Student: The target is an Archease domain-containing protein: MSDPGFELFETTADVGIMAWGGTPEELFANTARGMFVLMVDSGTVRSTGILPIEARGRDLPSLLVAWLNELLYRCEAEGWAPSNVRVTTVEGERVSGELVGEPTDPERHRFKGVVKAATYHLLECHKVDDRWHARVVFDV

The starting design is an 86-residue minibinder: MSIEEIIEKIEELKEKVEELEEEYDEDDEELYKEIMELKFKIIVKKKRLYVLGEELRYEMRQAGYDEKDIENVEKFIEEVDKEMKQ

Computed backbone of the complex, before any changes:
């Protein structure tokens, strides 16, 4: 099974991702993986370390945005190149997990572009039938 | 860290940058790197302010605040965004 759980999109006005999962935890992880694809060629990033990550939000869509923006912040503030992510729990107004990767290496890592922020523009995060879905537009 | 605390940290970092730039000699590679590292920290913290501002605006709209109350937050977000482009 090689379903990545996300799909990138770009319109005239927007760059973003659509993501899905069987649980909120899978959805949050897959949304983050989509964001990492916009940031860096994952084939150049080793999975040698982890950073524990936690975020809070008052509803599920805002929690997703907070999660993505915390990941972005930690990458920039700590000089971290992302390769993957694990989401431990999505519960109420909290999400916790682990950002996988390594310290940034300008000679080895191929960065694609700057993602400035996950935004509330056209934000969707909800369950449809037995599947969780999200749409996130990024400021690039 | 609160919006106010981040603003204070940004001002502290800006003051340090100004002090170092007054001492800067083009041949001092180590001082140049220190200045650039501080400037990067400022940018990262300004981006954090921007994100917190957007979150506040969203929460105010969900809570039903009047558009006039939200305008002040929107002006703050715009100011931070302009400063990040420096």
């Amino acid at each position: 099974m090689s379903d990545p759980g996300f799909e990138l999109f770009e319109t005239t006005a927007d760059v973003g991702i659509m993501a899905w999962g069987g649980t909120p935890e899978e959805l949050f992880a897959n949304t983050a993986r989509g964001m990492f694809v916009l940031m860096v060629d994952s084939g150049t990033v080793r999975s040698t370390g982890i950073l524990p990550i936690e975020a809070r939000g008052r509803d599920l869509p805002s929690l997703l945005v907070a999660w993505l923006n915390e990941l972005l912040y930690r990458c920039e503030a700590e000089g971290w190149a992302p390769s993957n992510v694990r989401v431990t729990t999505v519960e109420g107004e909290r999400v916790s997990g682990e950002l996988v990767g390594e310290p940034t290496d300008p000679e080895r890592h191929r960065f694609k572009g700057v993602v400035k922020a996950a935004t509330y523009h056209l934000l969707e995060c909800h369950k449809v039938d037995d599947r969780w879905h999200a749409r996130v537009v990024f400021d690039v | 860290m609160s919006i106010e605390e981040i603003i204070e940290k940004i001002e502290e970092l800006k003051e340090k940058v100004e002090e170092l730039e007054e001492e800067y000699d083009e041949d001092d590679e180590e001082l140049y790197k220190e200045i650039m590292e501080l400037k990067f920290k400022i940018i990262v913290k300004k981006k954090r302010l921007y994100v917190l501002g957007e979150e506040l605006r969203y929460e105010m709209r969900q809570a039903g605040y009047d558009e006039k109350d939200i305008e002040n937050v929107e002006k703050f977000i715009e100011e931070v965004d302009k400063e990040m482009k420096q």

Where do they meet?

Tutor: The structures and effects on binding discussed here all come from computation, not experiment. The binder's second helix lies across a helical stretch of the target and the neighbouring strands and loops. Binder Val44 rests on target Tyr73 and Ala77, and Val51 on Asn69. Binder Lys47, Arg48 and Glu59 form salt bridges with target Glu76, Glu70 and Arg58, respectively, while binder Tyr58 meets Asp59, Ser62 and Tyr120.

Student: How does the first round, Y50R, turn out?

Tutor: It is predicted to be harmful. Binder Tyr50, on helix 2, only grazes target Asp139. Arginine could in principle pair with that acid, yet the variant has no reliable placement. The starting design remains the incumbent.

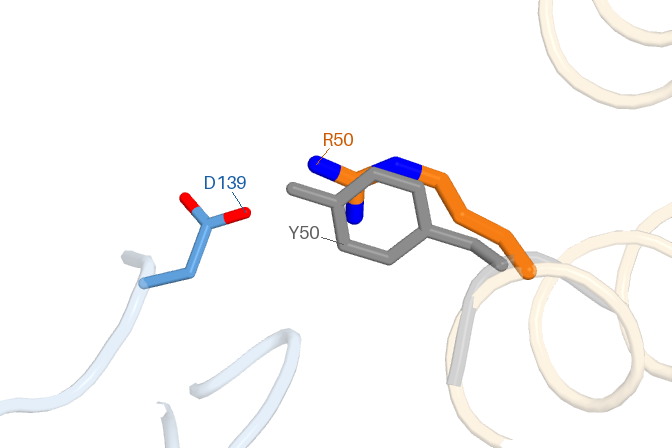
Y50R near target Asp139, with the old side chain gray, the new one orange and target residues blue. Only one of the repeated predictions is pictured each time, with dashes for its possible hydrogen bonds; some don't hold up in repeat predictions, and the text doesn't count them.

Student: What about Y58L?

Tutor: The edit is predicted to be deleterious. Tyrosine hydrogen-bonds to target Asp59 and lies against Ser62 and Tyr120. Leucine has neither hydroxyl nor flat ring, which may explain why the binding mode becomes uncertain.

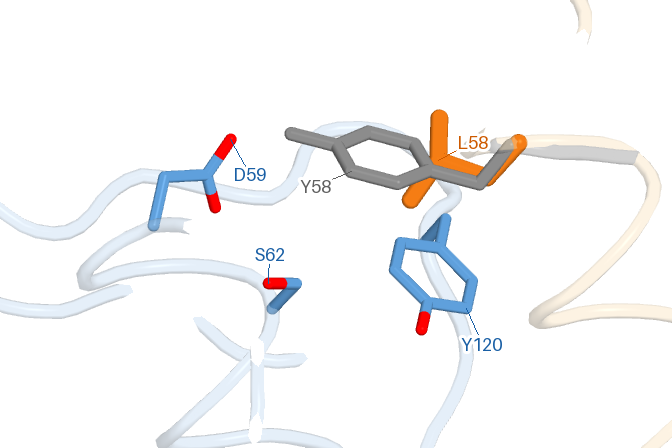
Y58L laid onto the earlier design's pose, with target Asp59, Ser62 and Tyr120.

Student: And K45L?

Tutor: It is predicted to be beneficial and is carried forward. Lys45, on helix 2, has no stable target contact, whereas leucine brushes target Tyr73. A nonpolar neighbour may suit that ring, although the contact is light and binder Lys47 loses its hydrogen bond to the backbone of target Val115.

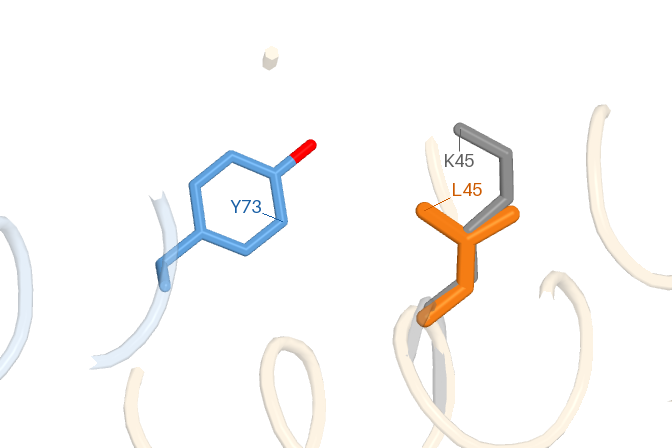
K45L beside target Tyr73.

Student: What does V51Y do?

Tutor: This one is predicted to be very harmful. Valine sits against target Asn69 in the middle of the interface, and with tyrosine no dependable pose emerges. There is probably too little room for the ring.

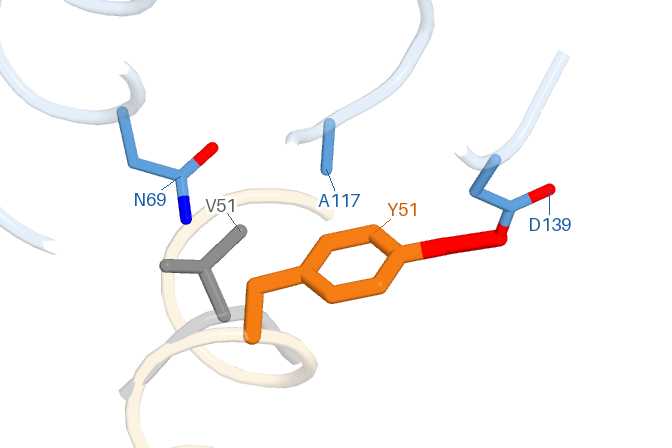
V51Y with target Asn69, Ala117 and Asp139.

Student: How does E54R fare?

Tutor: Predicted to be helpful, it joins K45L in the incumbent. Glu54, on helix 2, only skims target Tyr120. Arginine lies against Thr119 and forms a salt bridge with Asp139, so reversing the charge near that acid plausibly helps. Meanwhile, binder Glu55 loses its packing against Tyr120.

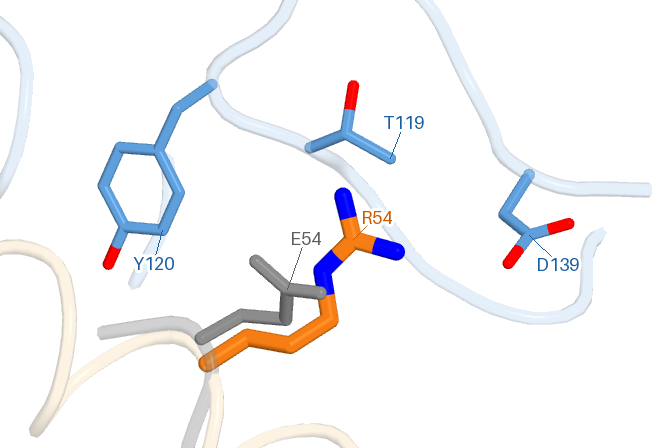
E54R with target Thr119, Tyr120 and Asp139.

Student: What happens with M84E, on helix 3?

Tutor: It is predicted to destabilize the complex. Methionine lightly touches target Lys116, while glutamate finds no lasting partner despite its complementary charge. A nonpolar side chain may better suit the lysine's hydrocarbon stem.

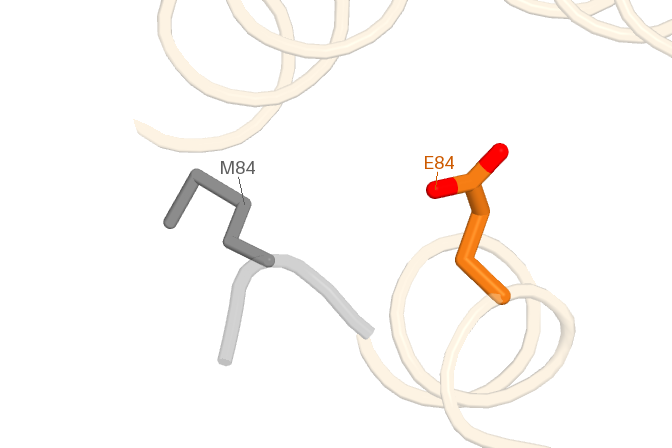
M84E, with the old binder laid onto the new pose.

Student: And D81E, on the same helix?

Tutor: That edit is predicted to be deleterious. Asp81 has a salt bridge with target Lys116 that glutamate fails to keep. Binder Tyr50 also loses the hydrogen bond it now makes to target Asp139. Since the charge is unchanged, the extra length probably misplaces the carboxylate.

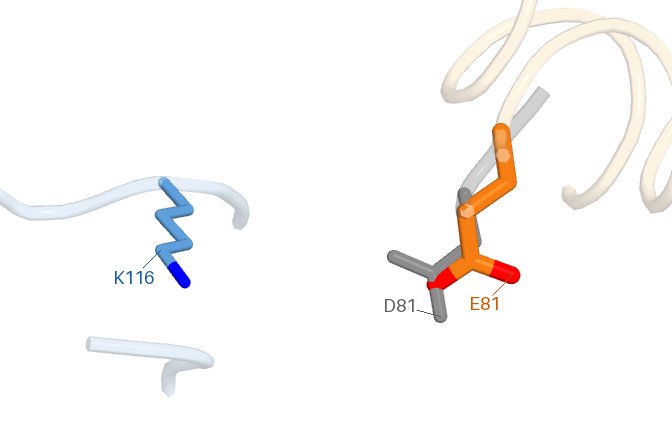
D81E near target Lys116.

Student: What comes of F40H?

Tutor: It is predicted to be neutral, so the incumbent keeps Phe40. Either ring at this helix 2 position makes only glancing contact with target Glu76, which may be why the swap matters little.

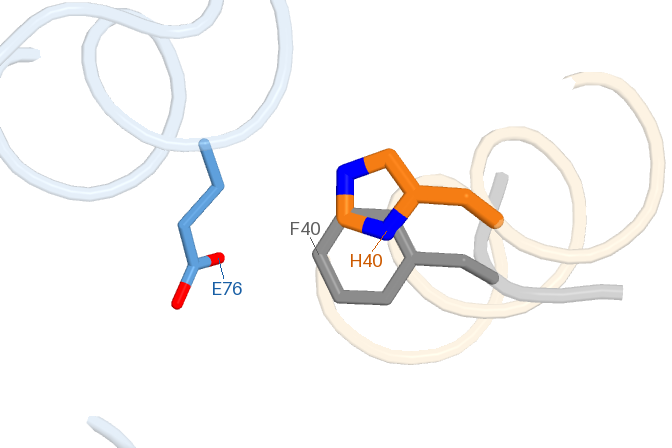
F40H beside target Glu76.

Student: How about I43Y?

Tutor: The edit is predicted to stabilize the complex, and the incumbent becomes K45L/E54R/I43Y. Neither isoleucine nor tyrosine at this helix 2 position touches the target consistently, so the contacts don't explain the gain.

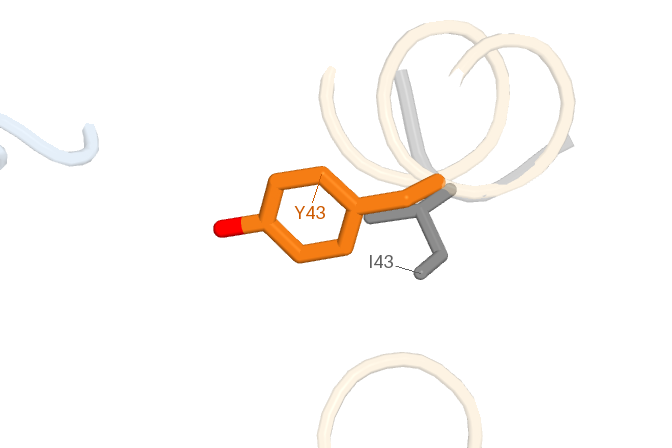
A close-up of I43Y on the binder.

Student: What is the effect of E55I?

Tutor: It is predicted to be harmful. Glu55, on helix 2, lightly contacts target Arg56, Ala66 and Tyr120, and isoleucine retains only the touch on Tyr120. Removing a negative charge near Arg56 may be the cost.

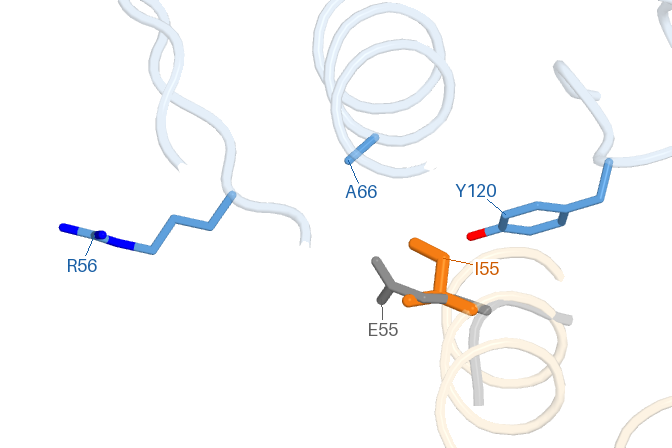
E55I with target Arg56, Ala66 and Tyr120.

Student: And R48S?

Tutor: This is predicted to be strongly deleterious. Arg48 pairs with target Glu70 and lies against Tyr73. Serine is uncharged and presumably too short for either role, and the binder can no longer be placed with confidence.

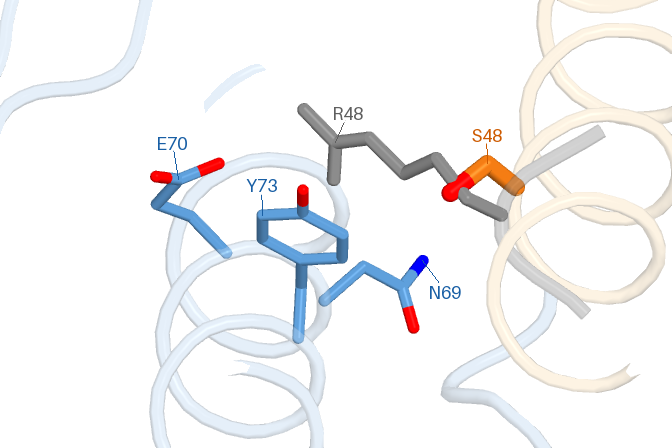
R48S with target Asn69, Glu70 and Tyr73.

Student: How does E55Y compare with the incumbent?

Tutor: It is predicted to destabilize the complex. Tyrosine grazes target Gly57 and Tyr120 but gives up glutamate's light contacts with Arg56 and Ala66. Like isoleucine, it removes the charge, which suggests that the acid is useful even without a steady salt bridge.

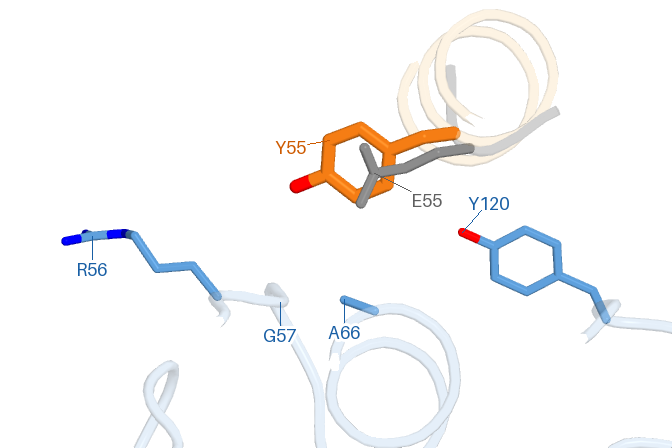
E55Y with target Arg56, Gly57, Ala66 and Tyr120.

Student: What about K47V?

Tutor: The edit is predicted to be very harmful. Lys47 forms a salt bridge with target Glu76 and rests against Lys116. Valine keeps the packing but loses the bridge, pointing to the charge pair as the likely key contribution.

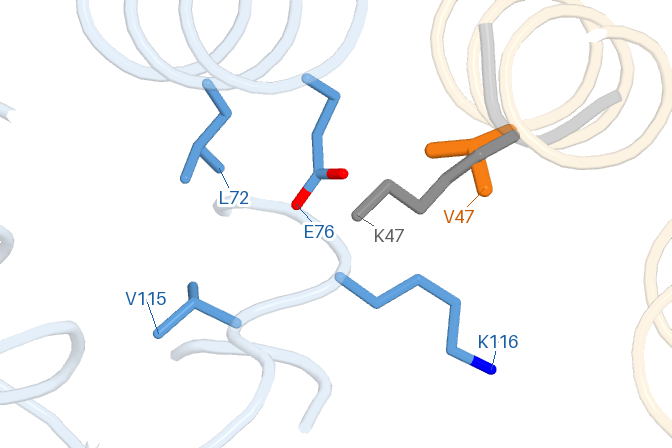
K47V with target Leu72, Glu76, Val115 and Lys116.

Student: What does Y58K do?

Tutor: It is predicted to destabilize the complex greatly. In the incumbent, Tyr58 lies against target Ser62 and Tyr120. Lysine keeps only Tyr120, and the binder shifts on the target. Taken with the leucine round, this suggests that the patch favors a broad aromatic side chain.

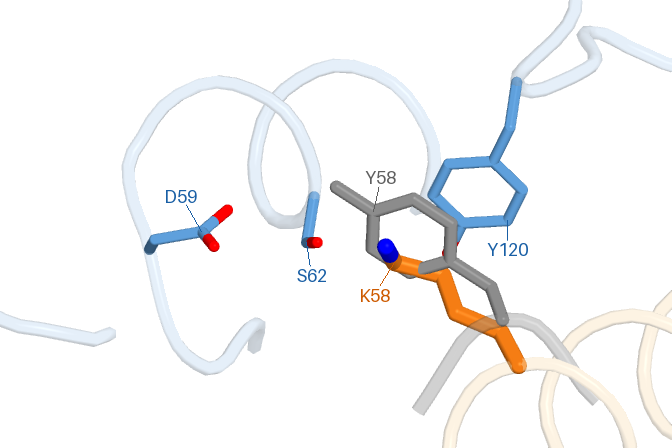
Y58K with target Asp59, Ser62 and Tyr120.

Student: How does Y50D turn out?

Tutor: It is predicted to be deleterious. Tyr50 now leans on target Lys116 and hydrogen-bonds to Asp139, while aspartate holds neither. Binder Asp81 and Met84 also lose their hold on Lys116, although Arg54 regains a salt bridge with Asp139 that the incumbent lacks. As arginine also fares worse at position 50, the tyrosine may help organize this patch in a way neither charge can.

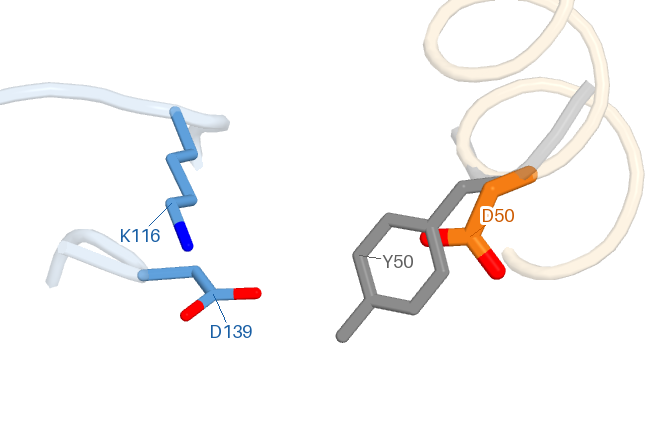
Y50D with target Lys116 and Asp139.

Student: And R48Y?

Tutor: That edit is predicted to be severely harmful. In place of arginine's contacts with target Glu70 and Tyr73, there is no trustworthy pose. Both small serine and bulky tyrosine fall short, so a long, positively charged side chain is probably what matters.

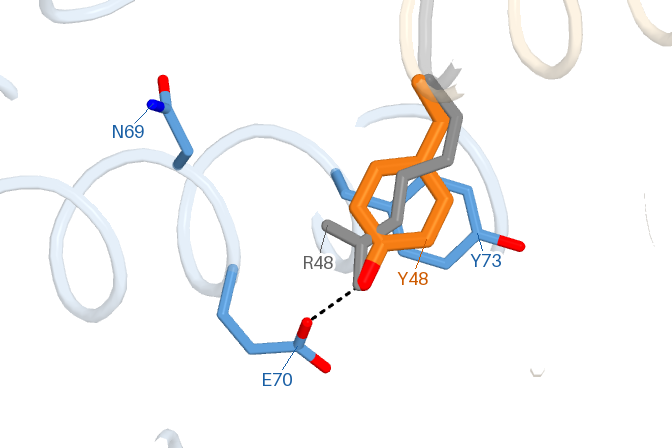
R48Y with target Asn69, Glu70 and Tyr73.

Student: Which design ranks best overall?

Tutor: The one carrying I43Y/K45L/E54R, which has a confidently modelled interface and is predicted to bind far better than the start. Its sequence is: MSIEEIIEKIEELKEKVEELEEEYDEDDEELYKEIMELKFKIYVLKKRLYVLGRELRYEMRQAGYDEKDIENVEKFIEEVDKEMKQ

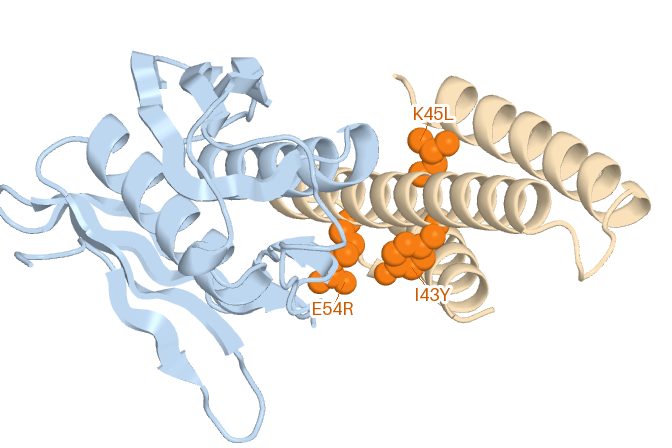
The final complex, with the target pale blue, the binder pale orange and side chains that differ from the start as orange spheres.

Student: So what does this target want from a binder?

Tutor: The predictions favor a helix with long, positive side chains at 47 and 48, facing target Glu76 and Glu70, a compact residue like Val51 against Asn69, and Tyr58 against Ser62 and Tyr120. Around target Lys116 they favor binder Tyr50, which also reaches Asp139, along with the short acid Asp81 and nonpolar Met84. Binder Val44 and Glu59 make contacts too, but no round tests them.

At the binder's margins, the predictions prefer Tyr43, Leu45, Arg54 and Glu55, although none has a firm target contact in the final model, and position 40 accepts phenylalanine or histidine. They argue against lengthening Asp81, putting a charge at 50 or an acid at 84, and above all against removing the charge at 47 or 48, crowding position 51 or giving up the ring at 58.